User: The target is a cupin type-2 domain-containing protein from Pseudomonadota: MARHDFDPATAPPDGRPPAKERLFEGAAPWRGFVNGESLGGPVTILTYGNETPGEGPPLHVHPYDETFVVIEGRARFFVGRAVIDAGAGEVVMGPKGVPHRFENLGPGRLQTVDIHHSPRWIQTDL
The starting binder is a nanobody: QVQLQESGGGLVQPGGSLRLSCAASGSIFRLTVTGWYRQTPGNQRELVATISIDGTLYYADSLKGRFTISRENAENTVYLQMNSLKPEDTAIYYCKYIPWERLLGTPDYWGQGTQVTVSS

Folding the sequences together gives this model.
């Protein structure tokens, strides 16, 4: 029996044109973002990196979920009261409305891709 | 915008101690990390120690607890206590302040450096 998660006939193309935007350029570490609205989609993508143990974004909060994908290095994430260490290939989720931050654990470069479940990057720094 | 001034370097005998200071002046940003680096001729600057915004300390493994970083928040000053100094610790020591920027930011701030010479 073929298994389908959905019937393609019930999900016709929505007609949005394909889009391309630049997230980063130059040598690592990279920092950049692409709002979902500029791609015609619901998700904003950030990338963030640094080479300094202890460096990282200070505490902040979003009105939507954020998913962090660690591409290179190791980070310590502070999500509400939880402390989560993650390295390359691991994923951390910061729930809507929960303050969070993270920092480079070192010794080398940290690089993440940060997925915001929102067509726009919206943030309150704390 | 931020100016950093190191002090406390000098000539010291092996086994001696020095305390380096780095005072920041000018427009102060929200910091992510401050720290110390050192450089010998012909080599890249190497990390010595950092202190994060929450006060977490990071040290280069090779220093084995001989150096201690600390920070005086009220005076925007970071210190490096160096004990049991060895000739291989001879270097120019630089402090570094890293401000927070959301995406692309102000370049990291470096001091002009202070010479530490450990004689034999």
Where do they meet?

Expert: Mainly along the target's loop from Thr52 to Pro58, which all three CDRs touch. The binder's CDR2 also reaches target Arg101 and Glu103, and its CDR3 reaches Tyr48 and Trp121. Numbering is sequential along each chain, with no antibody scheme. All structures and binding effects here are computed, not measured.

User: Taking the starting nanobody as the baseline, does Ser52Pro/Tyr58Ser bind more tightly?

Expert: No, predicted binding is far weaker. In the baseline, the binder's Ser52 rests against target Gly54, while its Tyr58 covers Pro53, Gly54 and Leu105 and hydrogen-bonds to Glu103. The variant has no reliable placement. Serine cannot fill the ring's space and proline constrains the backbone, so either could be responsible.

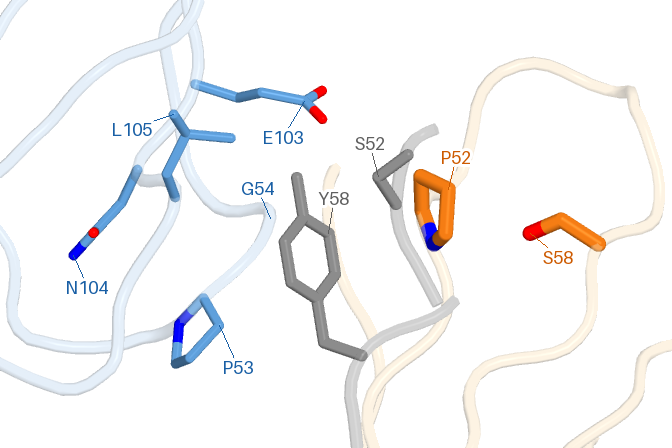
Ser52Pro/Tyr58Ser overlaid on the baseline pose near target Pro53, Gly54 and Glu103, with old side chains gray, new ones orange and target residues blue. These views use one predicted model apiece and draw its polar contacts as dashes; the description keeps to bonds found in a majority of the models.

User: Does Thr32Gln/Val33Ser reduce binding?

Expert: Yes, sharply, by prediction, and no clear binding mode emerges. Both original CDR1 residues touch target Glu55, with Val33 also meeting Thr52 and Gly54. A longer neighbour and a smaller, polar side chain at 33 may spoil that close fit.

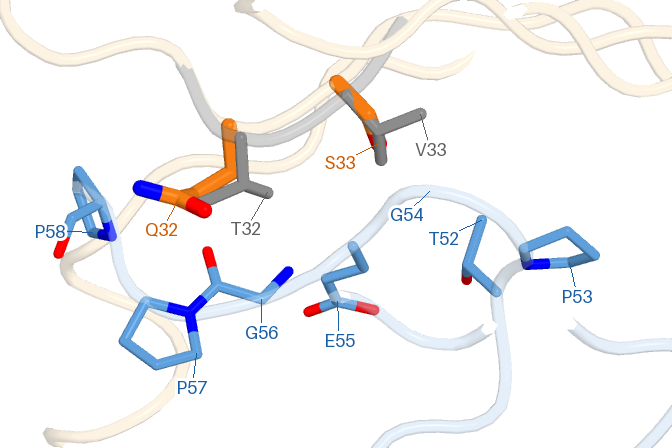
Thr32Gln/Val33Ser overlaid on the baseline pose beside target Thr52, Gly54 and Glu55.

User: What is the effect of Ser52Arg/Trp100Leu/Leu104Gln?

Expert: Strongly unfavourable in the prediction, with the pose left uncertain. The binder's Trp100 spreads across target Tyr48, Gly56, Pro57 and Pro58, a surface that suits a broad ring better than leucine. But arginine also adds bulk beside target Gly54, and glutamine replaces a leucine grazing Arg31, so the cause is not isolated.

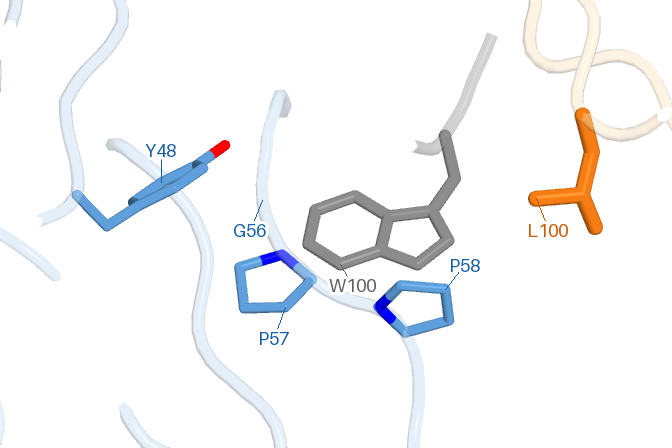
Trp100Leu overlaid on the baseline pose against target Tyr48, Gly56, Pro57 and Pro58.

User: Which binds more strongly, Arg102Leu/Leu103Asp or the baseline?

Expert: The baseline is predicted to, and the variant cannot be placed with confidence. Both original CDR3 residues lean on target Trp121, and Leu103 also meets Gly32 and Phe33. Aspartate probably suits these nonpolar neighbours poorly.

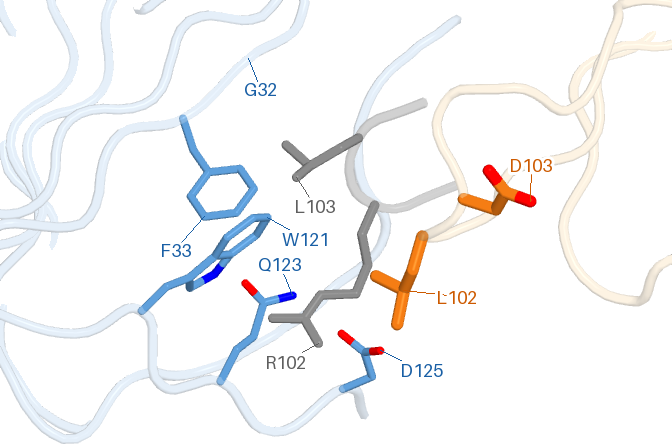
Arg102Leu/Leu103Asp near target Gly32, Phe33 and Trp121.

User: Is Ile28Thr/Arg102Gly/Leu103Gly harmful or helpful?

Expert: Very harmful, as modelled, with no dependable pose. The binder's Ile28 has no lasting target contact, but the glycines remove both side chains lying on target Trp121 and may loosen CDR3. Their separate effects are unknown here.

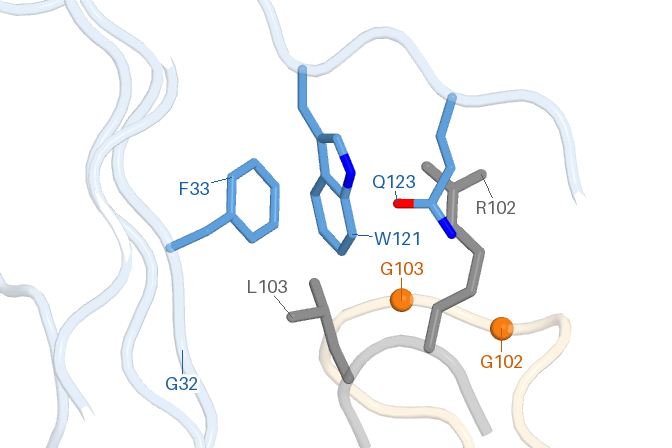
Arg102Gly/Leu103Gly near target Gly32, Phe33 and Trp121.

User: Does Asp54Ser/Thr56Ala bind more tightly than the baseline?

Expert: Yes, far more tightly by prediction, and it becomes the baseline. The binder's Asp54 forms a salt bridge with target Arg101, whereas serine hydrogen-bonds to both Arg101 and Glu103. Position 56 only brushes Glu103 either way. The binder also gains hydrogen bonds from Ser52 to Glu103 and from Thr32 to the Gly56 backbone. Removing a negative charge near the glutamate may outweigh the lost salt bridge, though the alanine could contribute.

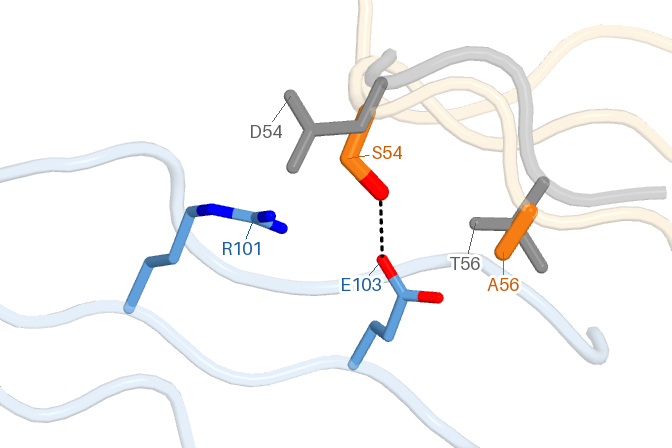
Asp54Ser/Thr56Ala beside target Arg101 and Glu103.

User: Does Ser52Thr/Ser54Pro reduce binding?

Expert: Yes, the computed loss is large, and the pose becomes unresolved. Both binder serines hydrogen-bond to target Glu103, and Ser54 also to Arg101. Proline has no hydroxyl to offer, while threonine's extra methyl may crowd target Gly54.

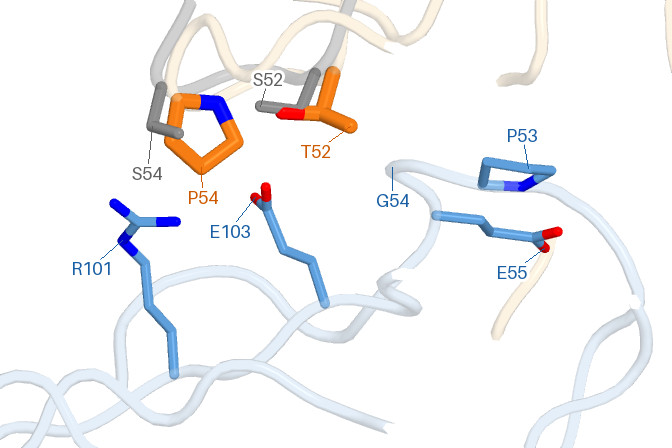
Ser52Thr/Ser54Pro overlaid on the baseline pose near target Gly54, Arg101 and Glu103.

User: How does Thr32Val/Ala56Ser affect binding?

Expert: Favourably: predicted binding improves, and both replacements carry forward. The binder's Ser56 hydrogen-bonds to target Glu103, which alanine barely reaches. Val32 gives up threonine's contacts with target Glu55 and Gly56, and Val33 loses its packing on Glu55. Meanwhile, binder Leu31, Ile53 and Tyr58 settle against target Pro58, Arg101 and Glu103, respectively. The added hydroxyl is a plausible contributor, but so is this rearrangement.

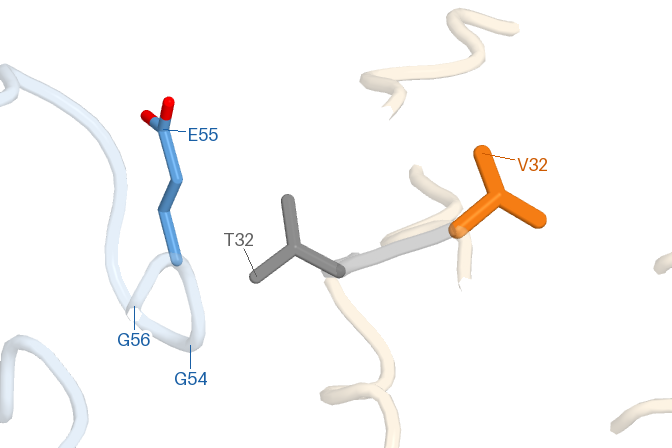
Thr32Val beside target Gly54, Glu55 and Gly56.

User: How does Glu101Gly/Thr106His rank against the baseline?

Expert: The baseline is predicted to be much stronger. Its Glu101 backbone hydrogen-bonds to target Arg31 and its Thr106 to Glu55, while neither replacement keeps a steady contact. Binder Val33 regains Glu55, but Ile53 leaves Arg101. Losing these polar links may leave CDR3 less well supported.

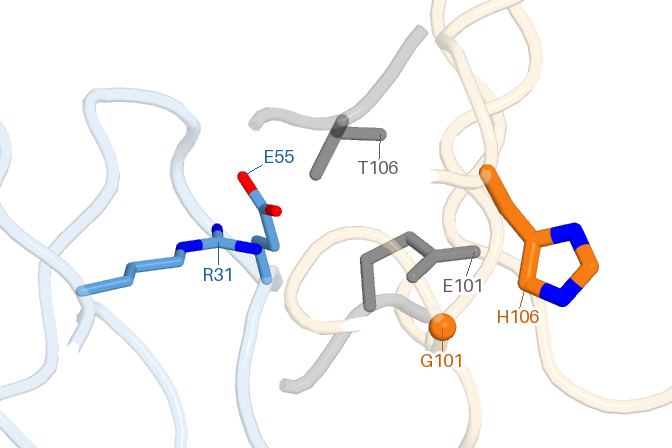
Glu101Gly/Thr106His near target Arg31 and Glu55.

User: Does Val33Ile/Ser56Thr harm or help the complex?

Expert: It harms it considerably in the prediction. The binder's Ile33 presses on target Glu55, where valine only skims the loop. However, Thr56 lacks serine's hydrogen bond to target Glu103, and binder Ile53 loses Arg101. Each replacement adds just one carbon, suggesting that at least one of these spots has little spare room.

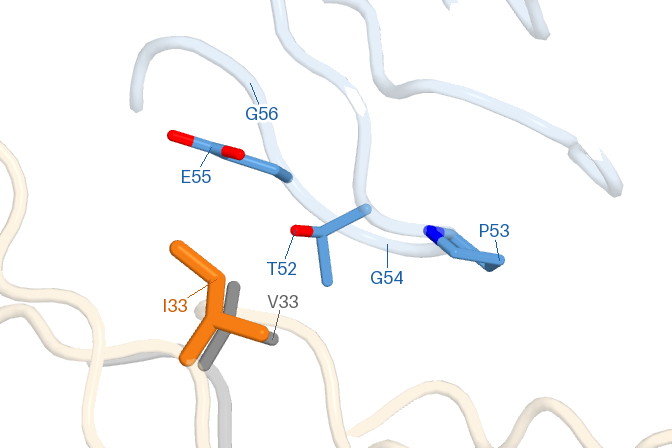
Val33Ile against target residues Thr52 to Gly56.

User: Is Thr34Ser/Arg102Gly/Pro107Val a tighter binder than the baseline?

Expert: Yes, it is predicted to be tighter and takes over as the baseline. Binder positions 34 and 107 have no steady contact before or after. Gly102 gives up arginine's packing on target Trp121 and just grazes Arg31. Binder Leu103 gains target Leu46 and Tyr48, and Val33 gains Glu55, although Ile53 loses its packing and Glu101 its bond to Arg31. CDR3 may be resettling onto nonpolar surface. Arg102 is thus dispensable here, which casts suspicion on Leu103Gly in the earlier double-glycine design.

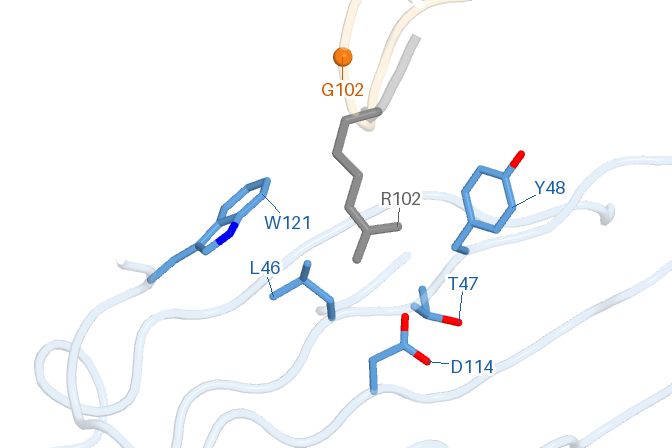
Arg102Gly near target Leu46, Tyr48 and Trp121.

User: Does Pro99Leu/Gly105Leu reduce binding?

Expert: No, it increases predicted binding, giving a new baseline. Binder position 99 makes no steady contact either way. Leu105 only brushes target Arg31, and the backbone hydrogen bond that Gly105 makes there now comes from binder Leu104. The binder's Tyr58 trades target Gly54, Glu103 and Leu105 for Gly106 and Pro107. These contacts do not clearly explain the gain; a change in CDR3 shape is possible.

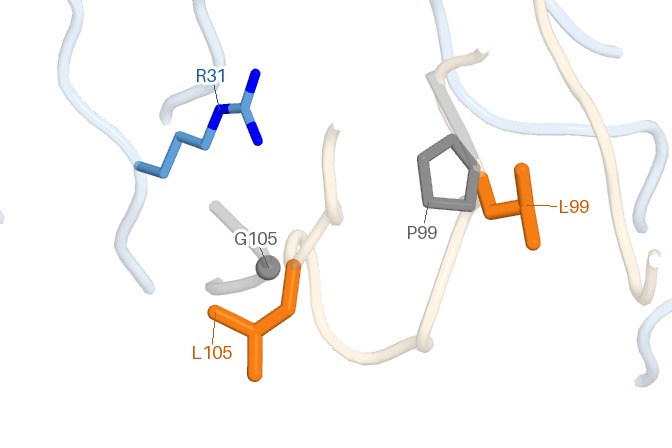
Pro99Leu/Gly105Leu near target Arg31.

User: How would you characterise Val33Lys/Ile53Trp?

Expert: As very unfavourable for predicted binding, with no trustworthy pose. The binder's Val33 fits against target Gly54 and Glu55, and Ile53 lightly touches Arg101. Lysine might seem a good partner for Glu55, but both replacements are larger and may crowd the interface.

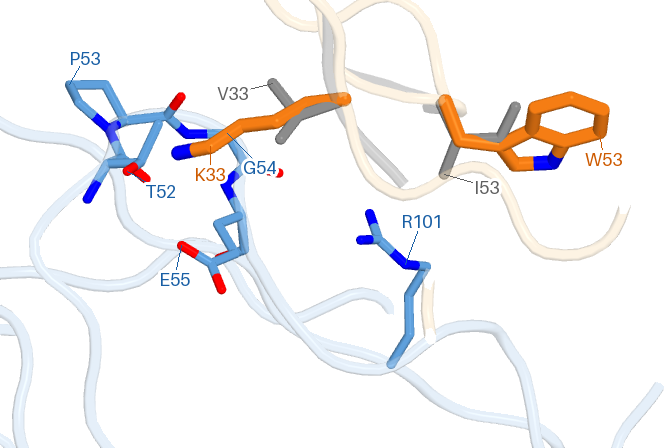
Val33Lys/Ile53Trp overlaid on the baseline pose near target Gly54, Glu55 and Arg101.

User: Which is stronger, Thr50Gln/Tyr58Leu or the baseline?

Expert: The baseline, by a wide predicted margin; the variant's placement is uncertain. The binder's Thr50 hydrogen-bonds to the backbone of target Pro53, while Tyr58 lies against Pro53, Gly106 and Pro107. Glutamine may be too long for that bond, and leucine lacks the flat face that suits proline rings.

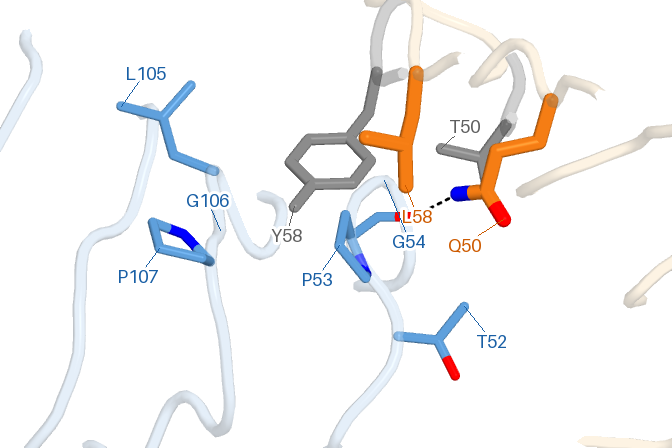
Thr50Gln/Tyr58Leu near target Pro53, Gly106 and Pro107.

User: Is Ser52Gln/Ile98Tyr harmful or helpful?

Expert: Markedly harmful by prediction, without a convincing pose. The binder's Ser52 sits against target Gly54 and bonds to Glu103, while Ile98 touches Thr52 and Glu55. Both replacements add bulk. Every design that replaces Ser52 fares poorly, suggesting a tight space, though each carries other changes too.

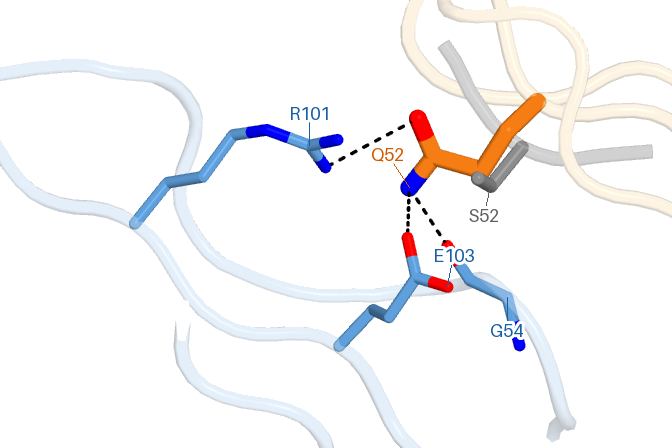
Ser52Gln near target Gly54, Arg101 and Glu103.

User: Does Val33Asn/Ser54Leu bind more tightly?

Expert: No, modelled binding is weaker. The binder's Asn33 keeps valine's contacts and adds a hydrogen bond to the backbone of target Pro53. Leu54 still touches target Phe78 but replaces serine's hydrogen bond to Arg101 with packing. The binder's Val32 backbone gains a bond to Arg101, while Leu104 loses Tyr48. The new bonds may not repay the cost of burying a polar amide and losing the hydroxyl.

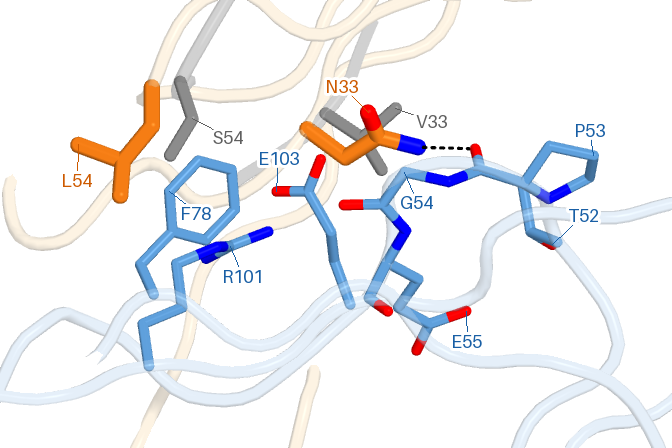
Val33Asn/Ser54Leu near target Pro53, Gly54, Phe78 and Arg101.

User: Does Val33Ile/Thr50Ala/Leu103Gly reduce binding?

Expert: Yes, the predicted drop is large. The binder's Ile33 keeps target Gly54 but loses Glu55, Ala50 cannot hydrogen-bond to Pro53, and Gly103 hardly reaches Trp121. Nearby contacts shift, with binder Tyr58 regaining target Gly54 and Glu103 and Ser54 leaving Phe78. Several contacts weaken together, so no single replacement can be blamed.

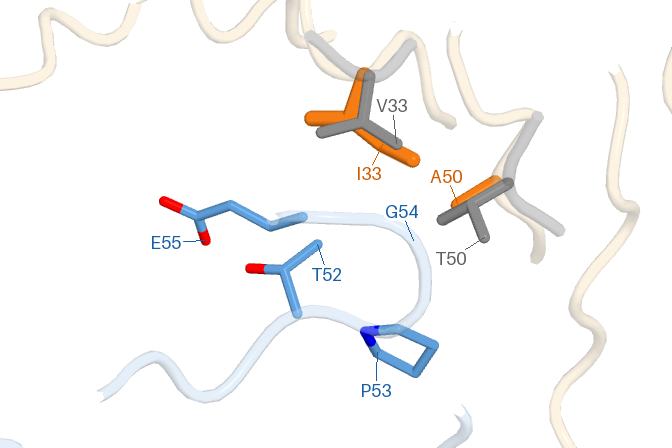
Val33Ile/Thr50Ala beside target Pro53, Gly54 and Glu55.

User: Which design is best overall?

Expert: The baseline reached with Pro99Leu/Gly105Leu. It has a confidently modelled interface and is predicted to bind far better than the start, from which it differs by Thr32Val/Thr34Ser/Asp54Ser/Thr56Ser/Pro99Leu/Arg102Gly/Gly105Leu/Pro107Val.

Its sequence is: QVQLQESGGGLVQPGGSLRLSCAASGSIFRLVVSGWYRQTPGNQRELVATISISGSLYYADSLKGRFTISRENAENTVYLQMNSLKPEDTAIYYCKYILWEGLLLTVDYWGQGTQVTVSS

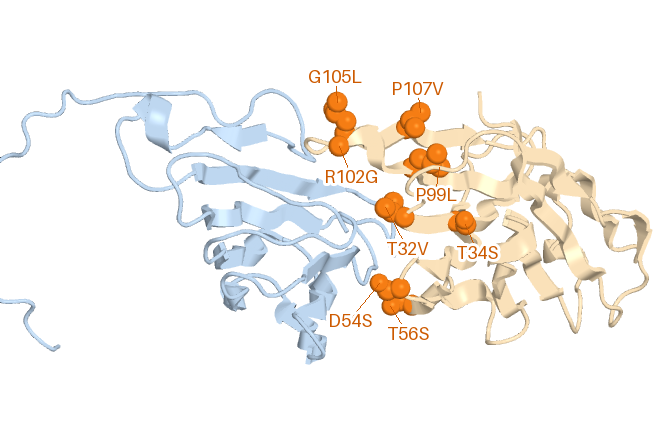
The whole final complex, with the target pale blue, the binder pale orange and side chains that differ from the start as orange spheres.

User: What does this target want from a binder?

Expert: The predictions favour small hydroxyl side chains facing the target's Arg101 and Glu103: serines at binder positions 52, 54 and 56. Along the target's Thr52 to Pro58 loop, they favour compact Val33 and Ile98, Thr50 bonding to the backbone, and the aromatic faces of Tyr58 and Trp100 against prolines. In CDR3, they favour nonpolar Leu103 and Leu104 on target Trp121, with the Leu104 backbone and Thr106 bonding to target Arg31.

They disfavour extra bulk at binder positions 33 and 52, proline or leucine at 54, an acid at 54 beside target Glu103, loss of the aromatic rings, and glycine or aspartate at 103. Because every design combines replacements, these preferences remain inferences about individual positions.